# Tuning a minibinder against a STAS/SEC14 domain

The surface this binder covers is mostly helical. It offers a hydrophobic patch of isoleucine, leucine and tyrosine side chains, along with several asparagines and a few charged groups. It belongs to a STAS/SEC14 domain-containing protein from Pseudodesulfovibrio, and its partner is a helical minibinder of 93 residues. All structures and binding effects described here are computed, and none is measured.

Target sequence: MNYTACIQPMGTYLKVTVSGTMESLEDLTDFADLLRKLSDEYGLNWALLDERRLRKHFDILDAYNLAEADITAEAAARGVRMACLPHPEDLEFARNIETIMHNRSISYRVFTDQKDAEAWLTR

Starting binder: DFARLMKIMNTIRKIKLVAKKDPVSKEGTDKIKKYIKELMDLLKAFEDMPIRVISFIIRLVRKIMKIVGDKNPEILKLLQEVIDYLEERKKKN

Structure prediction before any mutation:
């Protein structure tokens, strides 16, 4: 496991600060499962994903496979909302992920400013 | 080119959704035929498609063929023609 997550409840949402690397669909799936478990534990479906210290070494086909997975469909049915703050070098890639998720009606948005992300997440 | 890939993936997803919901009726068949035609146009327009992407699309189309099963032989034939085109294209790369 090449990434670390630090969780901080913020009232109506979870702030998840992620660092290290994600290199495969397995890493993506493990992270999605972690988010599901945290959502269950805290009773919160909204998350701020602070990934500014996380590098993504998986490709867009891996992201597409996650978006099609049952765990993602279940998250959408729950009304999960995720605001993502990506690593600057991964911004364009994160915007592509945003497009994949949007095409499946999954509430996932990319921001470069934390205040904007929190405003969108809690509105 | 991400935009071209997304158009292809969205069209494939439309085919999959109709195949799950309405694989037998004339209306469902006509919708799937329309989307298969659109898919072929998009594939032909994407001239520099990497082999990894071609292989991925083949797998997605084969999954749709399993969903259709023996319910609609006409649609299975059209989906097989898409696979045949992609396999031939993969050989050229």
């Amino acid at each position: 496991m090449n990434y670390t997550a630090c969780i901080q409840p913020m009232g109506t949402y979870l702030k998840v600060t992620v660092s290290g690397t994600m290199e495969s669909l397995e890493d993506l799936t493990d992270f999605a499962d972690l988010l599901r478990k945290l959502s269950d534990e805290y009773g919160l479906n909204w998350a701020l994903l602070d990934e500014r210290r996380l590098r993504k070494h998986f490709d867009i086909l891996d992201a597409y496979n996650l978006a099609e997975a049952d765990i993602t469909a279940e998250a959408a049915a729950r009304g999960v909302r995720m605001a993502c703050l990506p690593h600057p070098e991964d911004l364009e890639f994160a915007r592509n992920i945003e497009t994949i998720m949007h095409n499946r009606s999954i509430s996932y948005r990319v921001f470069t400013d934390q205040k904007d992300a929190e405003a969108w997440l809690t509105r | 080119d991400f935009a071209r890939l997304m158009k292809i993936m969205n069209t494939i997803r439309k085919i999959k959704l109709v195949a799950k919901k309405d694989p037998v009726s004339k209306e469902g068949t006509d919708k799937i035929k329309k989307y298969i035609k659109e898919l072929m146009d998009l594939l032909k327009a994407f001239e520099d498609m990497p082999i990894r992407v071609i292989s991925f699309i083949i797998r997605l189309v084969r999954k749709i063929m399993k969903i259709v099963g023996d319910k609609n032989p006409e649609i299975l034939k059209l989906l097989q023609e898409v696979i045949d085109y992609l396999e031939e294209r993969k050989k050229k790369n």

The binder meets the target through helices 1 and 3. Each variant is built on the best design so far and compared with it, and every edit is to the binder.

## The two contact helices

The first variant combines F2N and N10Q in helix 1 with R52M and L60T in helix 3. The binder's F2 rests against target I60, N96, T99 and I100, and N10 hydrogen-bonds to target N103. R52 forms a salt bridge with target D59 and leans on L61, while binder L60 touches target Y64. Is complex formation favoured or disfavoured by these edits?

Result: Disfavoured, in the prediction. The variant cannot be placed reliably on the target, so its contacts are unknown. Trading two hydrophobic side chains for small polar ones and removing a charge could each contribute.

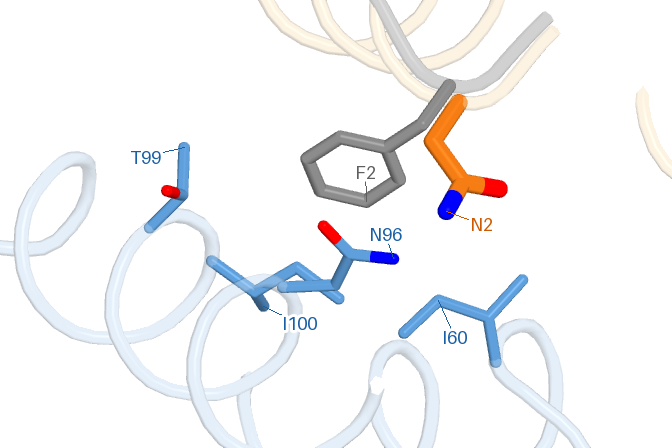
F2N is overlaid on the earlier design's pose, with the old side chain gray, the new one orange, and target I60, N96, T99 and I100 blue. Dashes in these pictures mark polar contacts in a single prediction; a bond that most other predictions lack is treated as absent in the text.

In helix 1, the binder's M9 lies against the ring of target Y64. Is M9L an upgrade?

Result: Yes, a predicted upgrade, and it is carried forward. L9 touches the same tyrosine. Leucine is less flexible than methionine and well suited to helices, so it may make that contact while giving up less freedom of movement.

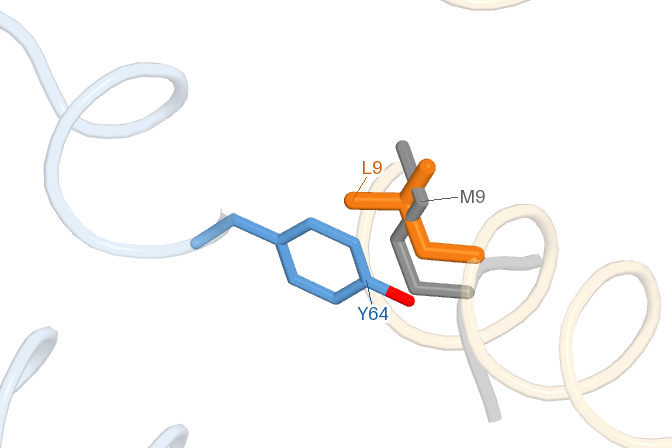
M9L is shown beside target Y64.

Next come N10D and I12V in helix 1, with F46N in a loop. In the best design so far, N10 only grazes target N103, and neither I12 nor F46 has a lasting contact with the target. If we introduce these edits, should we expect the binder to improve?

Result: Yes, improvement is expected, and all three stay. D10 still only grazes N103, and V12 and N46 remain outside the interface, but the backbone of binder L9 gains a hydrogen bond to target Y64. Helix 1 may be seated a little differently, though no single edit can take the credit.

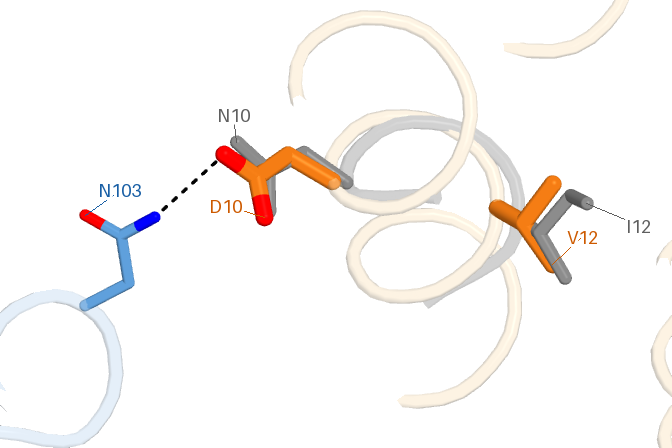
N10D and I12V are shown with target N103.

Another variant joins M6L in helix 1 to V53T, R62E and I64V in helix 3. Of the old residues, only M6 touches the target consistently, at I100. What does this set do to binding?

Result: It enhances predicted binding, and the whole set is kept. L6 sits against target Y64, T53 brushes target L61, and the binder's E62 and V64 make no stable contact. A second leucine on the tyrosine is a plausible explanation, but its effect cannot be separated from the helix 3 edits.

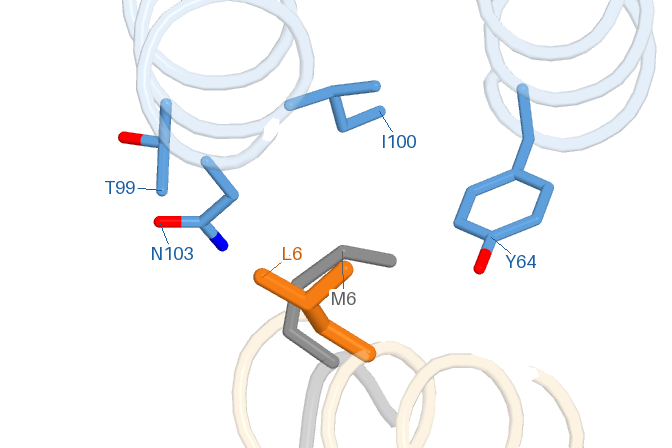
M6L is shown among target Y64, T99, I100 and N103.

## The aromatic contacts and the salt bridges

F2Y, L9V, R13F and K16R all fall in helix 1. F2 occupies the target patch around I60 and I100, and L9 holds target Y64. The binder's R13 and K16 both form salt bridges with target E68, and R13 also lies against the like-charged target R104. How would we characterise the effect of these edits?

Result: Strongly unfavourable: predicted binding suffers badly, and no dependable binding pose emerges. Phenylalanine at position 13 cannot form a salt bridge, valine has less reach than leucine, and tyrosine brings a hydroxyl to a partly nonpolar patch. Any of these could matter.

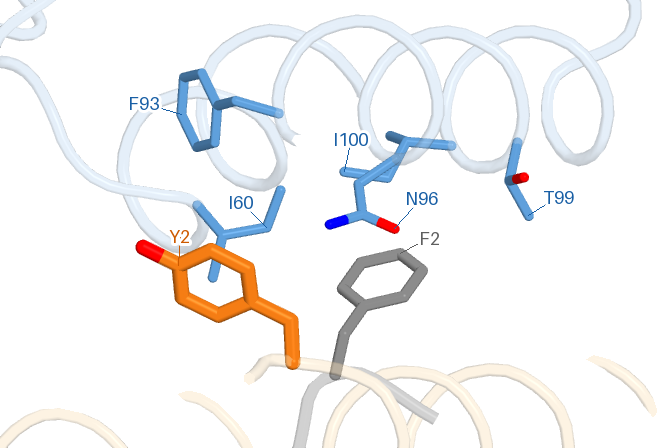
F2Y is shown with target I60, F93, N96, T99 and I100.

Now take L6T, R13K, K16N and F56N. The binder's L6 touches target Y64, and R13 and K16 pair with target E68. F56, in helix 3, lies across target L61, Y64 and N65. Should we prioritize this variant when choosing binders to make?

Result: No, deprioritize it; predicted binding falls steeply. The modelled complex is too uncertain to read. Small polar residues at 6 and 56 probably strip hydrophobic cover from target Y64, while N16 offers E68 no charge.

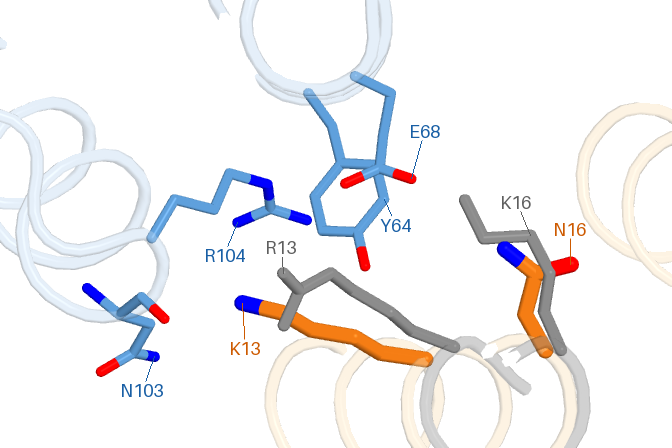
R13K and K16N are overlaid on the earlier design's pose near target Y64, E68, N103 and R104.

R13A, T53L and F56Y change a partner of target E68, a light contact with target L61, and the ring that spans target L61, Y64 and N65. Do they favour or disfavour complex formation?

Result: They are predicted to disfavour it heavily, with no clear placement on the target. Alanine removes both the charge and the reach of R13, and the larger residues at 53 and 56 might crowd the helix 3 contact.

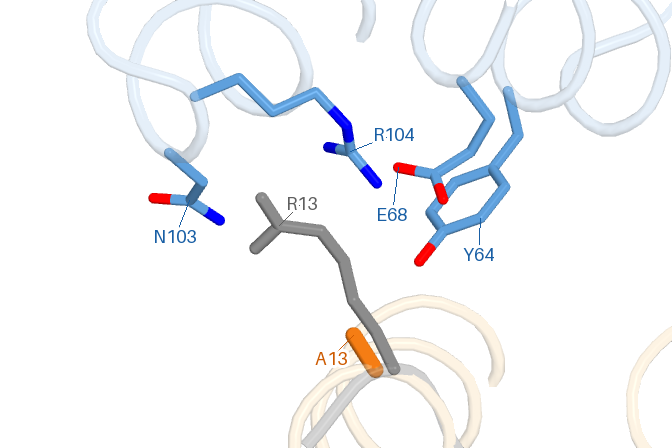
R13A is overlaid on the earlier design's pose with target Y64, E68, N103 and R104.

F2L, R13E and F56M replace the binder's rings at the target's I60 and L61 patches, along with the arginine paired with target E68. Is this combination an upgrade?

Result: No, a large predicted downgrade, and the new contacts cannot be assigned. E13 could in principle attract target R104, but it would also be expected to repel E68. Losing both aromatic rings is another possible cause.

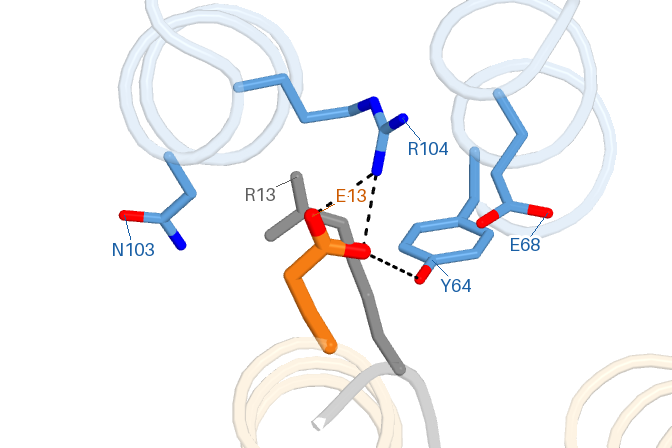
R13E is shown with target Y64, E68, N103 and R104.

In helix 3, the binder's R52 now forms salt bridges with target D59 and D62, and both R52 and F56 rest on target L61. If we introduce R52E and F56D, should we expect improvement?

Result: No, expect a severe decline. No trustworthy pose is found, but the chemistry suggests a reason. E52 would face two negative aspartates, and D56 would put a charge where a ring covered leucine and tyrosine.

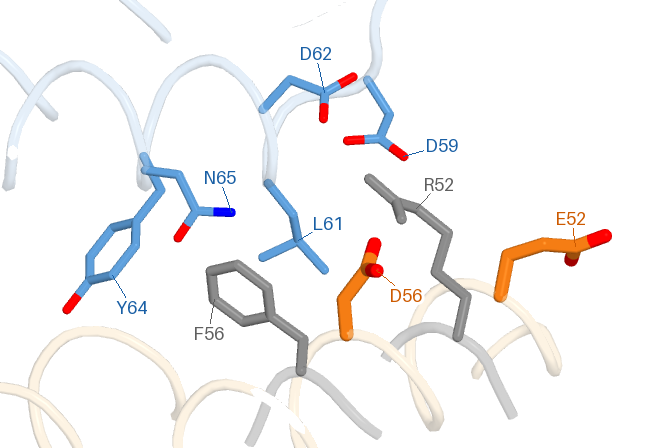
F56D and R52E are shown with target D59, L61, D62, Y64 and N65.

## In and around the binding face

The binder's G28 lies in helix 2 and has no regular contact with the target. What does G28S do to binding?

Result: It leaves predicted binding about the same, and G28 is retained. S28 does not engage the target either, which probably explains why the small added side chain matters so little.

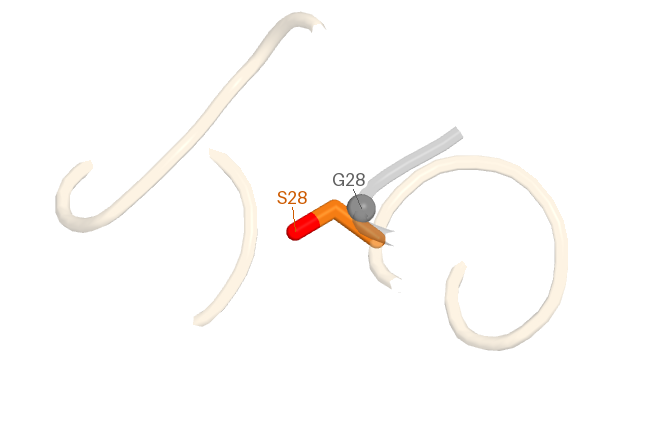
G28S is shown with no target residue close enough to draw.

R13H and R52K alter the binder arginines that pair with target E68 and with target D59 and D62. They come with R59Q, at a helix 3 position outside the interface. How would we characterise their effect?

Result: Very unfavourable: computed binding drops sharply, and the pose is unresolved. Histidine is shorter than arginine and mostly neutral, while lysine keeps the charge but lacks arginine's broad hydrogen-bonding head. Weaker salt bridges are a reasonable guess, though R59Q cannot be ruled out.

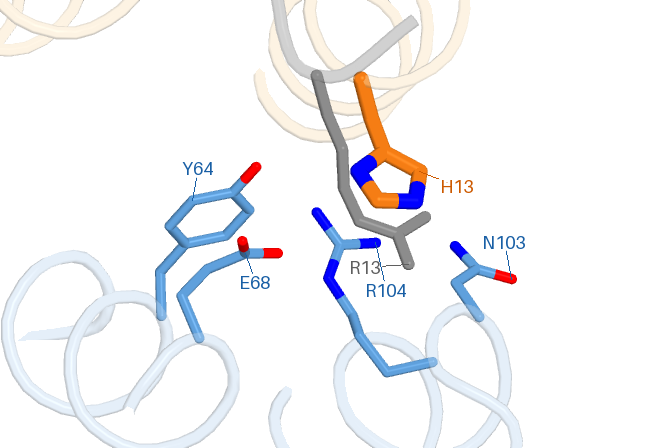
R13H is shown with target Y64, E68, N103 and R104.

Neither K14, in the binder's helix 1, nor R89, in helix 4, keeps contact with the target. Should we prioritize K14F with R89L?

Result: Yes, prioritize it; predicted binding rises, and this becomes the best design so far. F14 and L89 also stay off the target, so the contacts do not explain the gain. An effect on the binder's own packing or overall charge is possible.

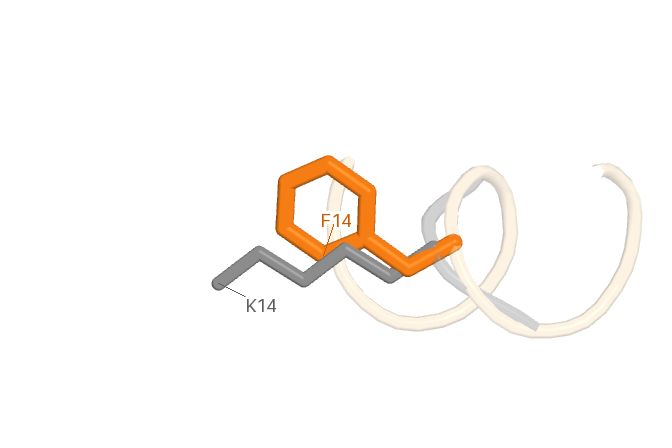
K14F is shown with no target residue within drawing range.

## The hydrophobic patch around target Y64 and I100

The binder's F2 still touches target I60, N96, T99 and I100, and by this stage D10 hydrogen-bonds to target Y64 and N103. Is complex formation favoured or disfavoured by F2I with D10S?

Result: Strongly disfavoured, according to the prediction. I2 reaches only target N96, S10 holds no steady contact, and binder L6 moves from target Y64 to I100. Lost packing and lost hydrogen bonds probably share the blame, in unknown proportions.

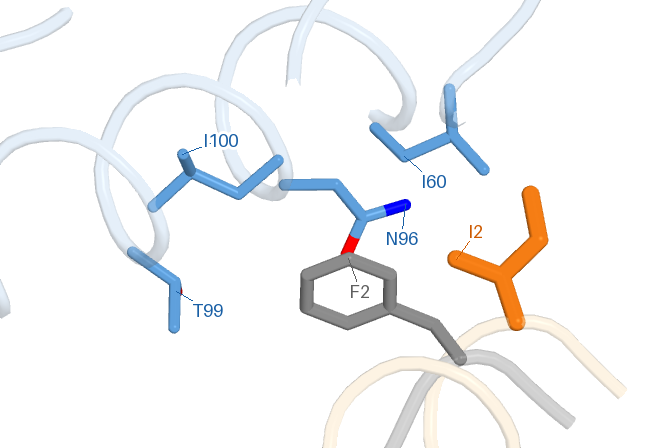
F2I is shown with target I60, N96, T99 and I100.

L6I exchanges a binder leucine that rests on target Y64 for its isomer. Is it an upgrade?

Result: No, a large downgrade in modelled binding. I6 settles on target N96 and I100 instead of Y64, and binder F2 loses touch with target T99 and I100. Isoleucine branches closer to the backbone, and that shape seems to intrude on the space F2 uses. The original M6 touched I100 without displacing F2, which also points to shape.

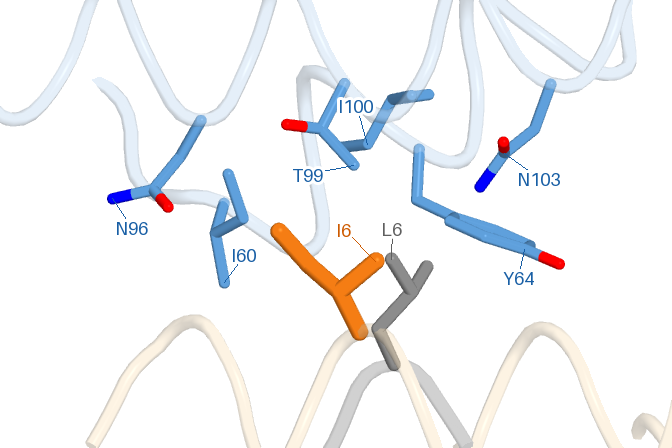
L6I is shown with target I60, Y64, N96, T99, I100 and N103.

F2T changes only the binder ring that lies on target I60, N96, T99 and I100. If we introduce it, should we expect the binder to improve?

Result: No, expect a decline. T2 keeps target I60 and N96 but loses T99 and I100. Binder L6 leaves target Y64 for N96 and I100, apparently filling some of the vacated space at the expense of its own contact.

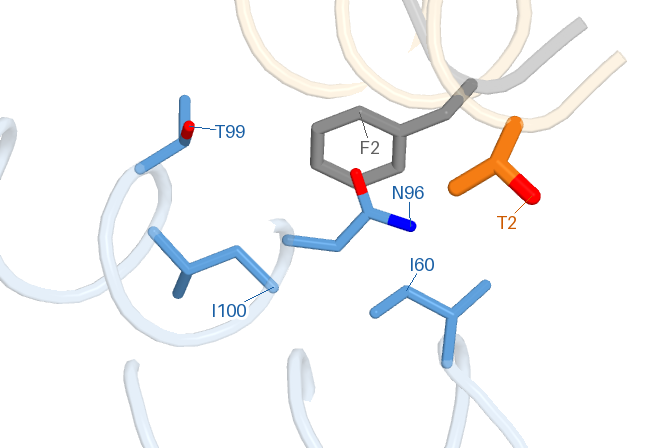
F2T is shown with target I60, N96, T99 and I100.

In helix 3, the binder's F56 covers target L61, Y64 and N65. What does F56M alone do to binding?

Result: It greatly impairs predicted binding. M56 touches the same target residues, so the contacts alone do not account for the drop. A flexible methionine probably cannot reproduce the broad, rigid face of the ring.

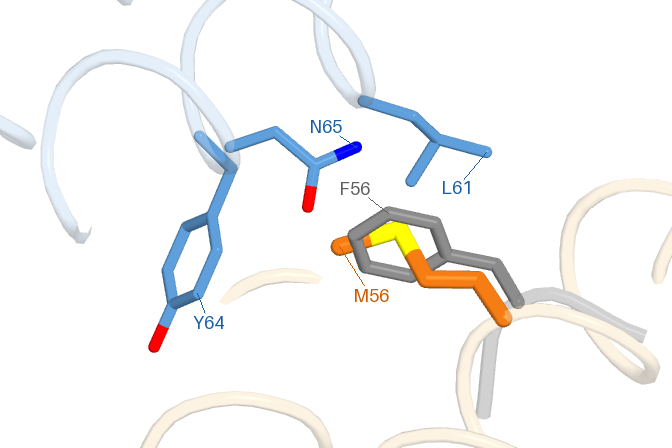
F56M is shown with target L61, Y64 and N65.

## The whole interface

The best design overall is the variant that adds K14F and R89L. It carries M6L, M9L, N10D, I12V, K14F, F46N, V53T, R62E, I64V and R89L, and it is predicted to bind far better than the starting design.

Final binder: DFARLLKILDTVRFIKLVAKKDPVSKEGTDKIKKYIKELMDLLKANEDMPIRTISFIIRLVEKVMKIVGDKNPEILKLLQEVIDYLEELKKKN

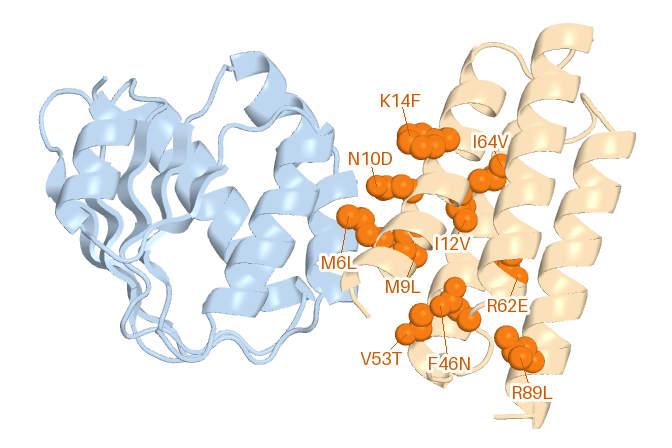
The final complex is shown with the target pale blue, the binder pale orange, and side chains that differ from the start as orange spheres.

The predictions favour phenylalanine at binder positions 2 and 56. F2 covers target I60, N96, T99 and I100, and F56 covers target L61, Y64 and N65. They also favour leucines at 6 and 9 against target Y64. Single edits support all four choices, although L6 is tested on its own only against isoleucine.

Around this core, the favoured design has D10 hydrogen-bonding to target Y64 and N103, R13 and K16 pairing with target E68, and R52 pairing with target D59 and D62. These positions change only alongside others, so their individual importance is less certain.

The predictions argue against giving up either aromatic ring or placing a β-branched residue at position 6 and, more tentatively, against removing or reversing the positive charges that face the target's acids. On this surface they reward hydrophobic side chains of a particular shape, bordered by complementary charges.